# Tuning a nanobody against a bacterial CARD domain-containing protein

The target is a bacterial CARD domain-containing protein, possibly just one domain of it, and the binder is a 119-residue nanobody.

Target sequence: MASIRRLKKDINYLTDEIVQHGLLINLLYQDVEDKVKDILETALEDRKELMQRVCAKKQTKGVYKQIRKDLIEKVDSSFEKLAELTK

Starting nanobody: QVQLVESGGGLVQAGGSLRLSCTASGRTSSIYLTAWFRQAPGKEREFLATVAGTNGRTYYMDSVKGRFTISRDKGKNTVYLQMDSLKPEDTAVYYCTAVTRLNLFDYYWGQGTQVTVSS

Predicted structure:
């Protein structure tokens, strides 16, 4: 199950990158704290949901490919929202 | 859950150097980010530099870039701020702060260490 272990690591790694980037934005920009909090809370909830799907007992064919696709889409969305705060 | 203690402050001549330490205790493996701030008398607290707890990535404000270096020693739970080419306007109380995975919106602060740069 090396590919499952890699997917779990990627979910955590990319979520950590979002959080660290959001915390930096909160240090650099004024009046963004509430928006940063909302974005980071969403990212943490996305991590929770993706990990639950990875760890589910019954898995369908192609589910890990779909989870990875969803991970990338959610991460891109979070970074886009953070980038909007810097304009 | 995390306690931070700064050390290494003191009196130094302009052009001199000083290394500050921020030593963490408690649930140190949960630290996402450590940062250095300073506050001069009568001024607002100023962000200086940060280092990520997970990948070691650093960021510096322009006011200190090239003069200050942030680094970490994970084995000692310590983050350093090397300050070179010090100026009288660097005189301030220097604080480290950390945020953890458990409470992303709560920052832990140290007590601060005084740095005084004489002309």
């Amino acid at each position: 199950m090396a590919s499952i272990r890699r997917l779990k690591k990627d979910i955590n790694y990319l979520t950590d990158e979002i959080v660290q980037h959001g915390l930096l934005i909160n240090l650099l920009y004024q009046d963004v704290e509430d928006k940063v909090k909302d974005i980071l809370e969403t990212a943490l909830e996305d991590r929770k949901e993706l990990m639950q799907r990875v760890c589910a007992k019954k898995q369908t064919k192609g589910v890990y490919k779909q989870i990875r696709k969803d991970l990338i889409e959610k991460v891109d969305s979070s970074f886009e929202k953070l980038a909007e705060l810097t304009k | 859950q995390v306690q931070l203690v700064e050390s290494g402050g003191g009196l130094v001549q302009a052009g001199g150097s000083l290394r500050l330490s921020c030593t963490a205790s408690g649930r140190t493996s949960s630290i996402y980010l450590t940062a250095w701030f300073r506050q001069a008398p009568g001024k607002e607290r100023e962000f200086l530099a940060t280092v990520a707890g997970t990948n070691g990535r650093t960021y510096y404000m322009d006011s200190v870039k090239g003069r200050f270096t942030i680094s970490r020693d994970k084995g000692k739970n310590t983050v350093y701020l090397q300050m070179d080419s010090l100026k009288p306007e660097d005189t301030a109380v220097y604080y480290c702060t950390a945020v953890t995975r458990l409470n992303l919106f709560d920052y832990y602060w140290g007590q601060g260490t005084q740095v005084t740069v004489s002309s």

The site lies on the target's helices. Val19, Leu23, Leu24, Leu27, Leu28 and Leu40 offer hydrophobic surface, accompanied by polar residues such as Asp16, Glu17, Gln20 and Lys37. Numbering is sequential along each chain, with no antibody scheme applied.

All structures and outcomes here are computed, and none has been tested experimentally. Each trial mutates the nanobody and compares the result with the working design, the best version so far.

## Tyr32Glu

Tyr32, in CDR1, hydrogen-bonds to target Asp16 and lies against both it and Val19. The predicted consequence of Tyr32Glu for complex formation is no real difference, so it is set aside.

Glutamate only grazes target Val19 and Leu23. Meanwhile, binder Leu33 settles against Leu23 and binder Asn55 hydrogen-bonds to target Gln20, which may compensate.

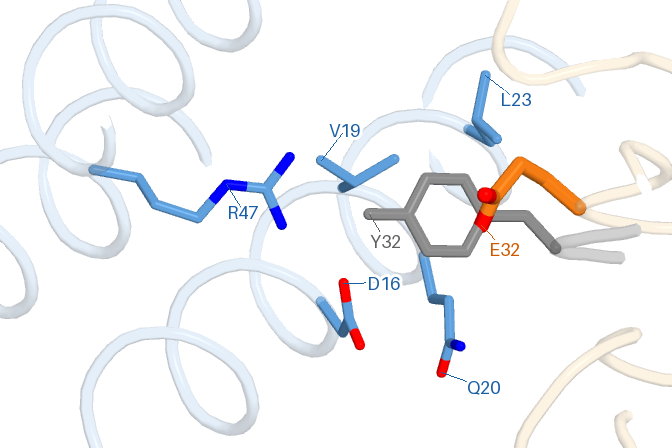
Tyr32Glu near target Asp16, Val19, Gln20, Leu23 and Arg47, with the old side chain gray, the new one orange and target residues blue. Only one of the repeated predictions is pictured each time, with dashes for its possible hydrogen bonds; the text counts only contacts that most of the models share.

## Tyr32Phe + Arg101Glu + Tyr107Ile

Alongside Tyr32, this trial changes two CDR3 residues: Arg101, which brushes target Asp16, and Tyr107, which rests on target Leu27. Against the working design, the variant is predicted to bind more weakly and is dropped.

No reliable pose emerges. Glutamate might repel Asp16, and isoleucine might cover Leu27 poorly, but the three effects cannot be separated.

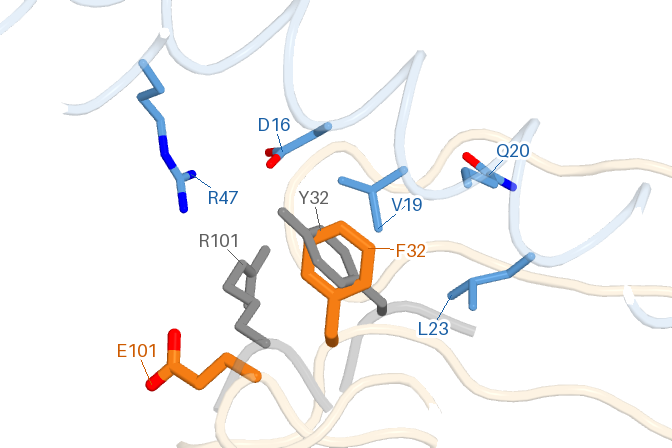
Tyr32Phe and Arg101Glu with target Asp16, Val19, Gln20, Leu23 and Arg47.

## Arg57Asn

Arg57, in CDR2, forms a salt bridge with target Glu17. Carrying Arg57Asn, the binder is expected to bind much like the working design, which stays.

Asparagine hydrogen-bonds to Glu17, and binder Leu33 again meets target Leu23. A neutral polar partner seems sufficient for this glutamate.

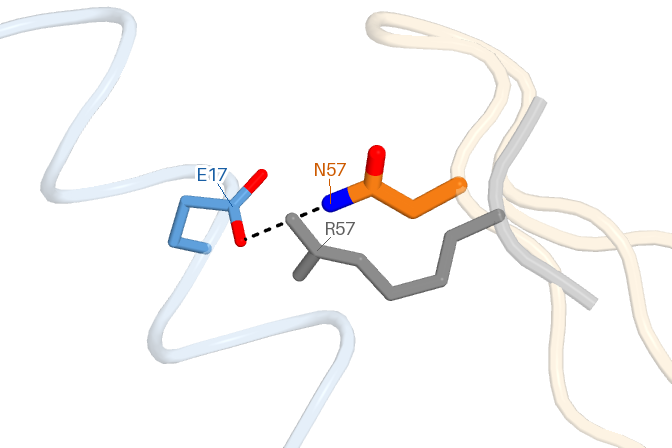
Arg57Asn beside target Glu17.

## Tyr32Val

A small, branched side chain replaces the ring that contacts target Asp16 and Val19. Think of Tyr32Val as neutral for predicted binding; it is not kept.

Valine only skims target Val19, Gln20 and Leu23. The binder may make up the difference elsewhere, as its Leu33 contacts Leu23 and its Arg101 forms a salt bridge with Asp16.

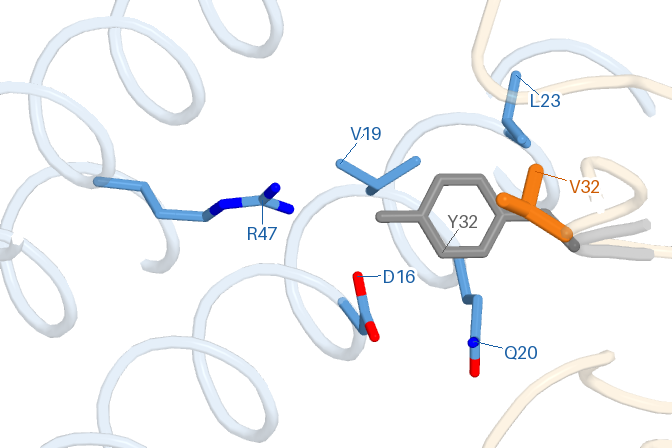
Tyr32Val with target Asp16, Val19, Gln20, Leu23 and Arg47.

## Tyr32Met

Flexible methionine now takes tyrosine's place against target Asp16 and Val19. Modeling suggests that the binder retains its affinity, and the working design is unchanged.

Methionine touches both residues without the hydrogen bond, and binder Leu33 picks up target Leu23. After three tolerated substitutions, that bond looks dispensable.

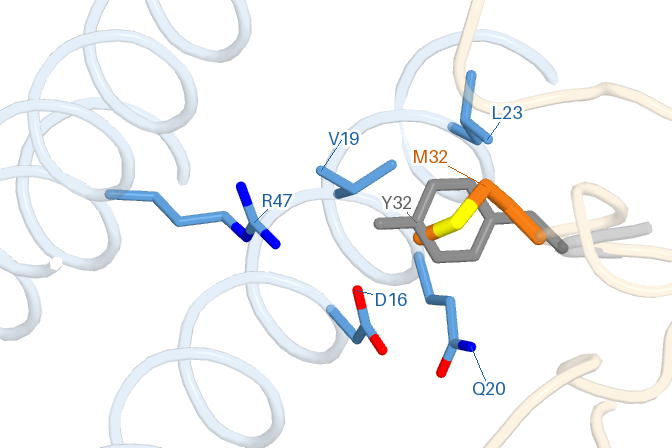
Tyr32Met with target Asp16, Val19, Gln20, Leu23 and Arg47.

## Leu104Trp

Leu104, in CDR3, sits against target Val19. The predicted effect of Leu104Trp on complex formation is a loss, so leucine stays.

The variant cannot be placed on the target with confidence. Tryptophan's rigid double ring may be too bulky for the space leucine fills.

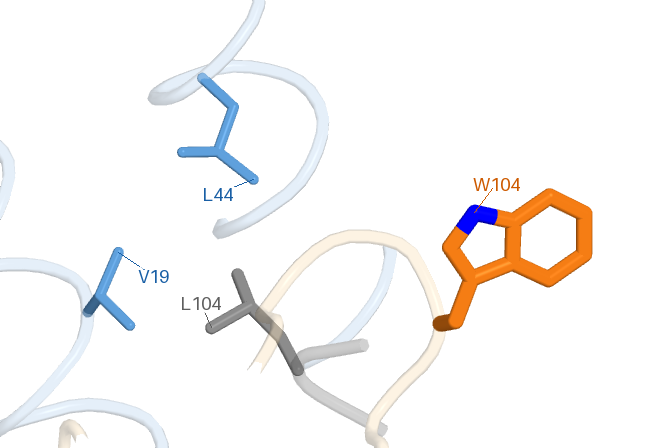
Leu104Trp, overlaid on the earlier design's pose, with target Val19 and Leu44.

## Tyr107Trp

This mutation enlarges the CDR3 ring resting on target Leu27. Compared with the working design, the variant is predicted to bind more tightly, and it becomes the new working design.

Tryptophan stays on Leu27, plausibly covering it better. Other contacts shift too: binder Tyr32 adds a hydrogen bond to the backbone of target Asp16 and packing against Gln20, and binder Arg101 pairs with Asp16, while binder Val99 eases away from target Leu23. The benefit may therefore partly reflect how the whole nanobody sits.

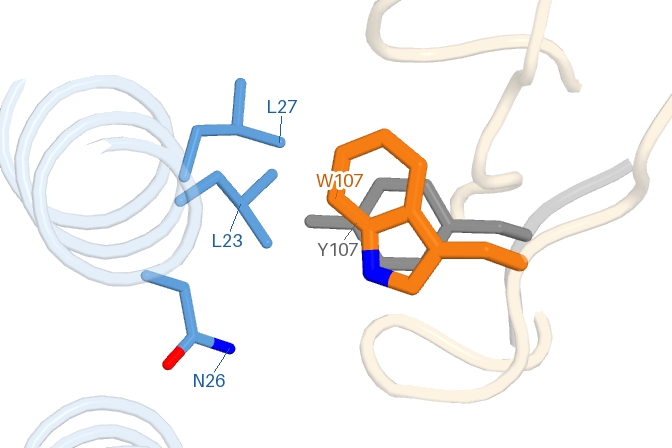
Tyr107Trp with target Leu23, Asn26 and Leu27.

## Tyr32Thr + Leu33Val + Thr54Gln

Tyr32 now spans target Asp16, Val19, Gln20 and Leu23. Its neighbor Leu33 lightly touches target Leu23 and Leu27, and Thr54 in CDR2 hydrogen-bonds to Gln20. With these mutations, the binder is expected to bind worse than the working design, and they are discarded.

There is no dependable pose to inspect. Shrinking two adjacent CDR1 residues could leave hydrophobic surface uncovered, though the longer glutamine could also interfere.

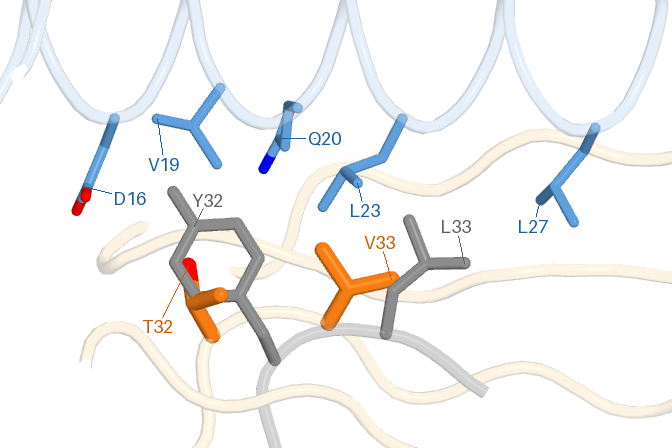
Tyr32Thr and Leu33Val with target Asp16, Val19, Gln20, Leu23 and Leu27.

## Phe105Tyr

Phe105, in CDR3, lies against target Lys37 and Leu40. Phe105Tyr amounts to a neutral change in predicted binding and is left behind.

Tyrosine keeps Lys37 but lets go of Leu40. Binder Val99 returns to target Leu23, while binder Tyr32 gives up its Asp16 backbone bond and Gln20 packing. The added hydroxyl appears tolerable, with no net benefit.

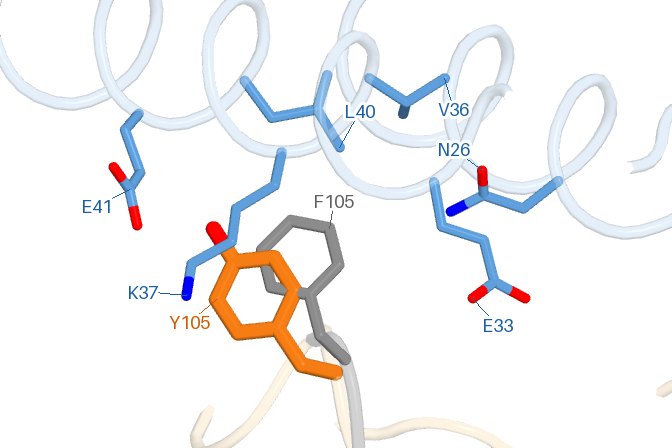
Phe105Tyr with target Asn26, Glu33, Val36, Lys37, Leu40 and Glu41.

## Tyr32Phe + Arg101Ser + Leu104Ala

Tyr32 and Arg101 both engage target Asp16, while Leu104 contacts target Val19 and Leu23. Modeling suggests that this variant loses a great deal of affinity, so it is rejected.

Its pose is uncertain. Serine cannot form the salt bridge and alanine offers little packing, so either could be costly, but no single mutation can be blamed.

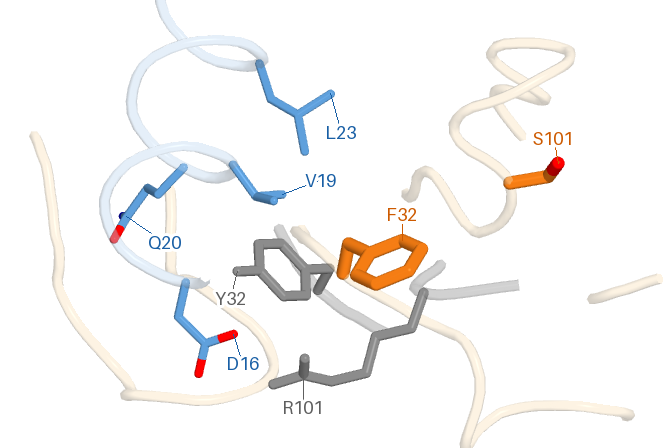
Tyr32Phe and Arg101Ser with target Asp16, Val19, Gln20 and Leu23.

## Tyr32Phe

Here the only change is removing the hydroxyl from Tyr32, which hydrogen-bonds to target Asp16 and covers the stretch through Leu23. The predicted consequence for complex formation is a large gain, and Phe32 joins Trp107 in the working design.

Phenylalanine loses the hydrogen bonds but still packs against target Asp16, Val19, Gln20 and Leu23. Burying a hydroxyl means stripping away its water, which those bonds may not have repaid. Glutamate, valine and methionine, tried before Trp107 arrived, lacked the ring and covered less. Still, the contacts alone do not explain so large a gain. Both earlier losses containing Tyr32Phe now seem more likely to stem from its companions.

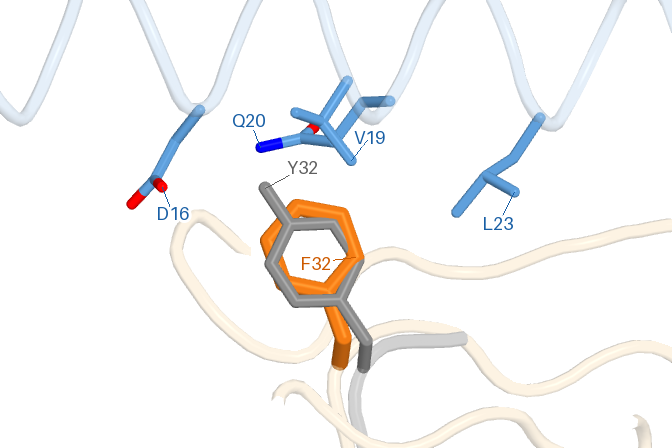
Tyr32Phe with target Asp16, Val19, Gln20 and Leu23.

## Ser29Tyr + Gly53Ala + Phe105Tyr

Ser29 in CDR1 and Gly53 in CDR2 make no lasting target contact, while Phe105 leans on target Lys37 and Leu40. The variant and the working design are predicted to bind about equally, so nothing is carried forward.

The new Tyr29 and Ala53 make no lasting contact either. Tyr105 keeps Lys37 and trades Leu40 for packing and a hydrogen bond with target Glu41, apparently an even exchange.

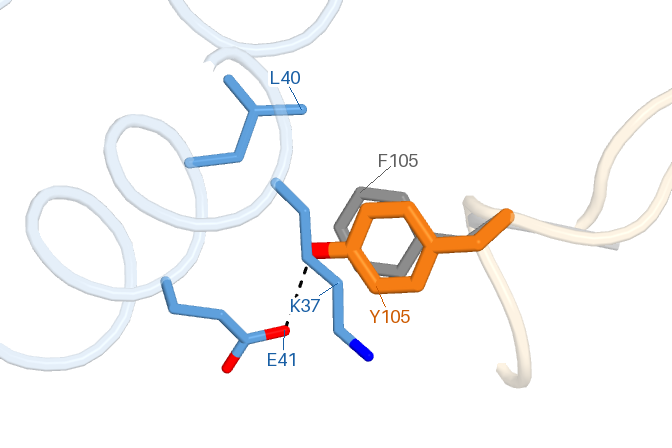
Phe105Tyr with target Lys37, Leu40 and Glu41.

## Ala35Asp + Tyr59Trp + Arg101Phe

Ala35, in CDR1, just reaches target Leu27. Tyr59, in CDR2, covers target Leu24 and Leu28. Arg101 pairs with target Asp16, though it also sits near the like-charged target Arg47. Carrying all three mutations, the binder is expected to bind far worse, and the working design stands.

No credible pose results. A charge beside Leu27, an oversized ring and a lost salt bridge are all possible causes.

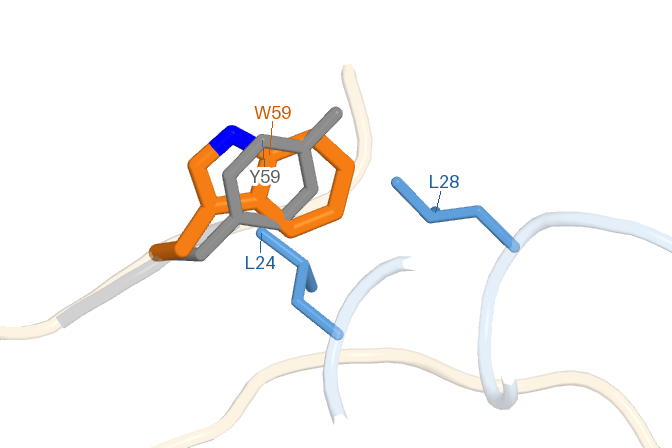
Tyr59Trp, overlaid on the earlier design's pose, with target Leu24 and Leu28.

## Phe105Leu

The ring against target Lys37 and Leu40 becomes a smaller aliphatic group. Think of Phe105Leu as a major downgrade to predicted binding; phenylalanine stays.

Leucine retains only Lys37, while binder Trp107 gains target Leu23. Tyrosine also lost Leu40 without penalty, so that contact is an unlikely explanation on its own. The position more probably needs a broad, flat ring along the lysine's hydrocarbon chain.

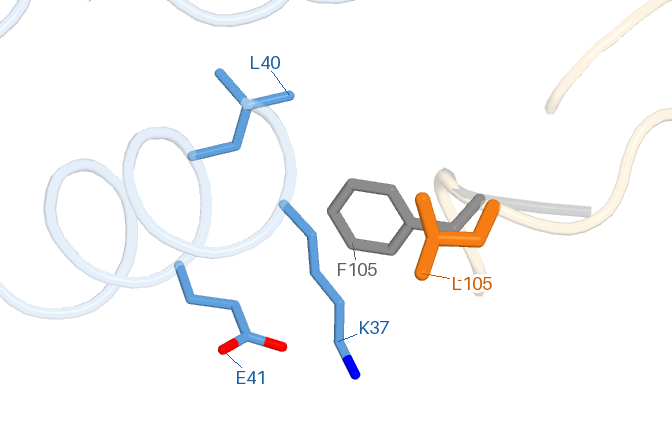
Phe105Leu with target Lys37, Leu40 and Glu41.

## Val99Thr

Val99, in CDR3, makes only glancing contact with target Leu23. Modeling suggests that affinity holds steady with Val99Thr, which is not adopted.

Threonine has nearly the same shape and touches Leu23 just as lightly, probably too lightly for its polarity to matter.

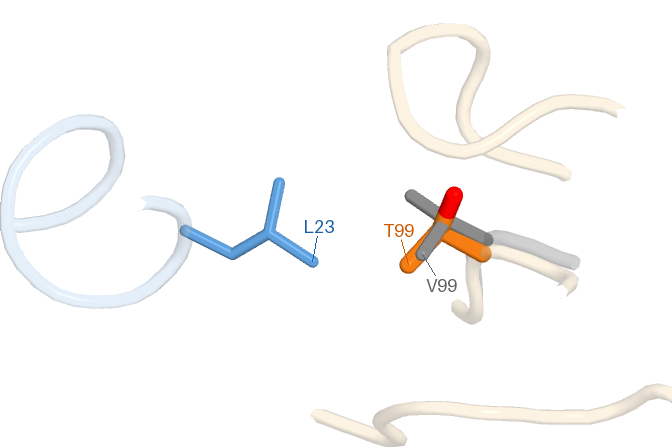
Val99Thr beside target Leu23.

## Thr54Ser

This mutation removes a methyl group from the CDR2 residue that hydrogen-bonds to target Gln20. The predicted effect on complex formation is negligible, and the working design keeps threonine.

Serine loses the bond and merely brushes target Asp16 and Gln20, suggesting that the bond contributes little.

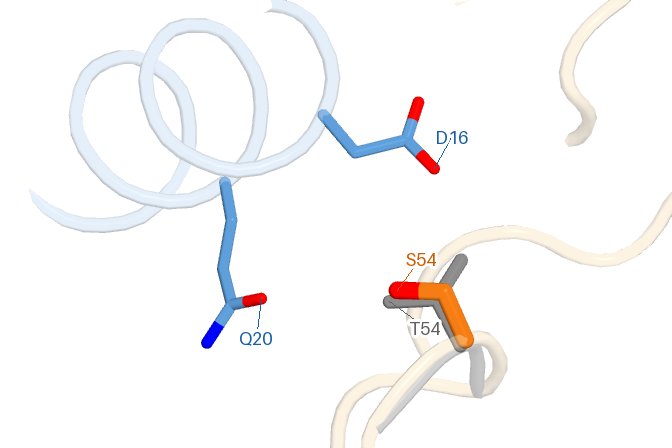
Thr54Ser with target Asp16 and Gln20.

## Phe32Thr + Ala35Gln + Ala52His

Phe32 covers target Asp16, Val19, Gln20 and Leu23. Ala35 lies at the fringe of target Leu27, and Ala52 in CDR2 tucks against Gln20. Next to the working design, this variant is predicted to bind far more weakly and is discarded.

Without a trustworthy pose, the cause stays open. Losing the ring could hurt, as could forcing larger polar side chains into spaces held by alanines.

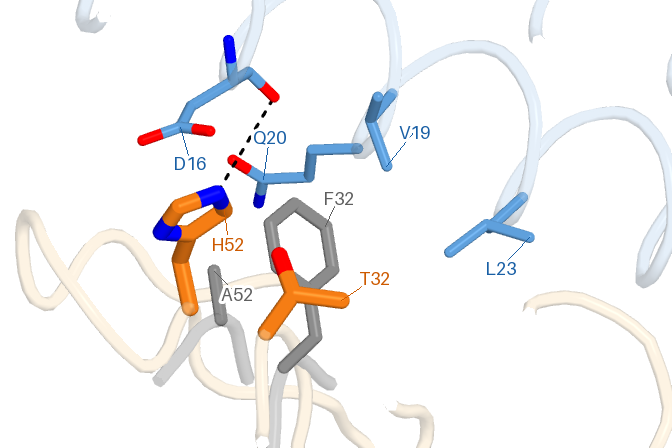
Phe32Thr and Ala52His with target Asp16, Val19, Gln20 and Leu23.

## Gly53Ala + Thr54Ser + Tyr59Phe

All three sites are in CDR2. Gly53 has no stable target contact, Thr54 hydrogen-bonds to target Gln20, and Tyr59 rests on target Leu24 and Leu28. With these mutations, the binder is expected to bind better, and all three enter the working design.

Ala53 still makes no stable contact, Ser54 grazes target Asp16, and Phe59 keeps both leucines. Thr54Ser was neutral alone, and Gly53Ala appeared in a neutral combination. That makes Tyr59Phe a plausible contributor, since a less polar ring suits leucines, but it was never tested alone and the gain belongs to the trio.

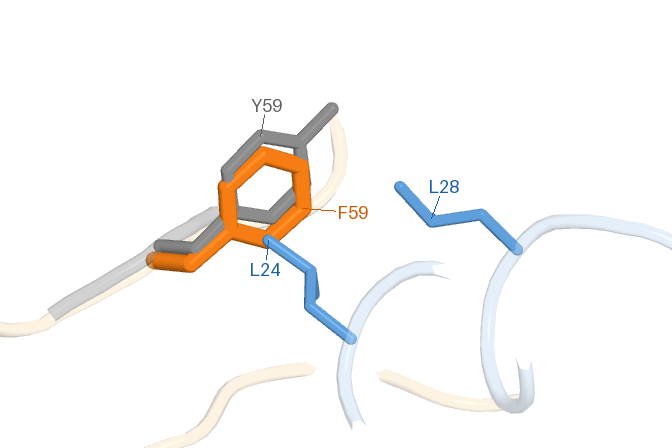
Tyr59Phe with target Leu24 and Leu28.

## The resulting design

The best design overall carries Tyr32Phe + Gly53Ala + Thr54Ser + Tyr59Phe + Tyr107Trp. It is predicted to bind far better than the starting nanobody, with a confidently modeled interface.

Final sequence: QVQLVESGGGLVQAGGSLRLSCTASGRTSSIFLTAWFRQAPGKEREFLATVAASNGRTFYMDSVKGRFTISRDKGKNTVYLQMDSLKPEDTAVYYCTAVTRLNLFDWYWGQGTQVTVSS

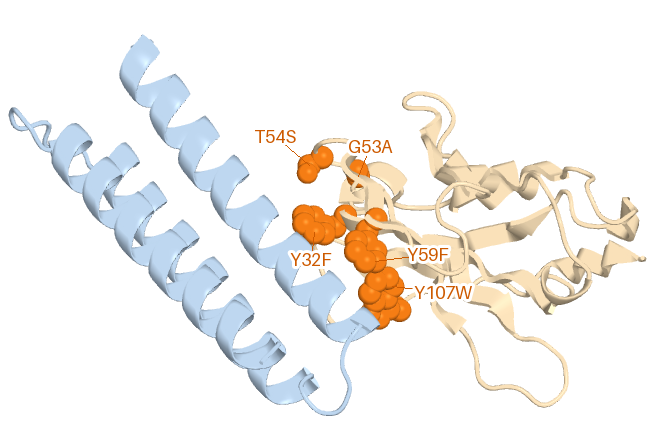
The final complex, with the target pale blue, the binder pale orange and side chains that differ from the start as orange spheres.

## What this target wants from a binder

The predictions favor aromatic side chains over the target's hydrophobic surface. On the binder, that means phenylalanine at 32 across target Asp16, Val19, Gln20 and Leu23, tryptophan at 107 on target Leu27, and phenylalanine or tyrosine at 105 against target Lys37. Binder Phe59 covers target Leu24 and Leu28, supported on the leucine patch by framework residues Phe37, Phe47 and Met61, which were never varied.

Polar contacts look more negotiable. The hydrogen bonds from binder positions 32 and 54 can go, and either arginine or asparagine at 57 serves target Glu17. Binder Arg101, opposite target Asp16, seems worth keeping, although it was only ever replaced in combinations.

The predictions argue against leucine at binder position 105, and against tryptophan at 104, where leucine fits against target Val19 and Leu44. More tentatively, since the evidence comes from combined mutations, they favor keeping the binder's alanines at 35 and 52 and avoiding larger polar or charged side chains there.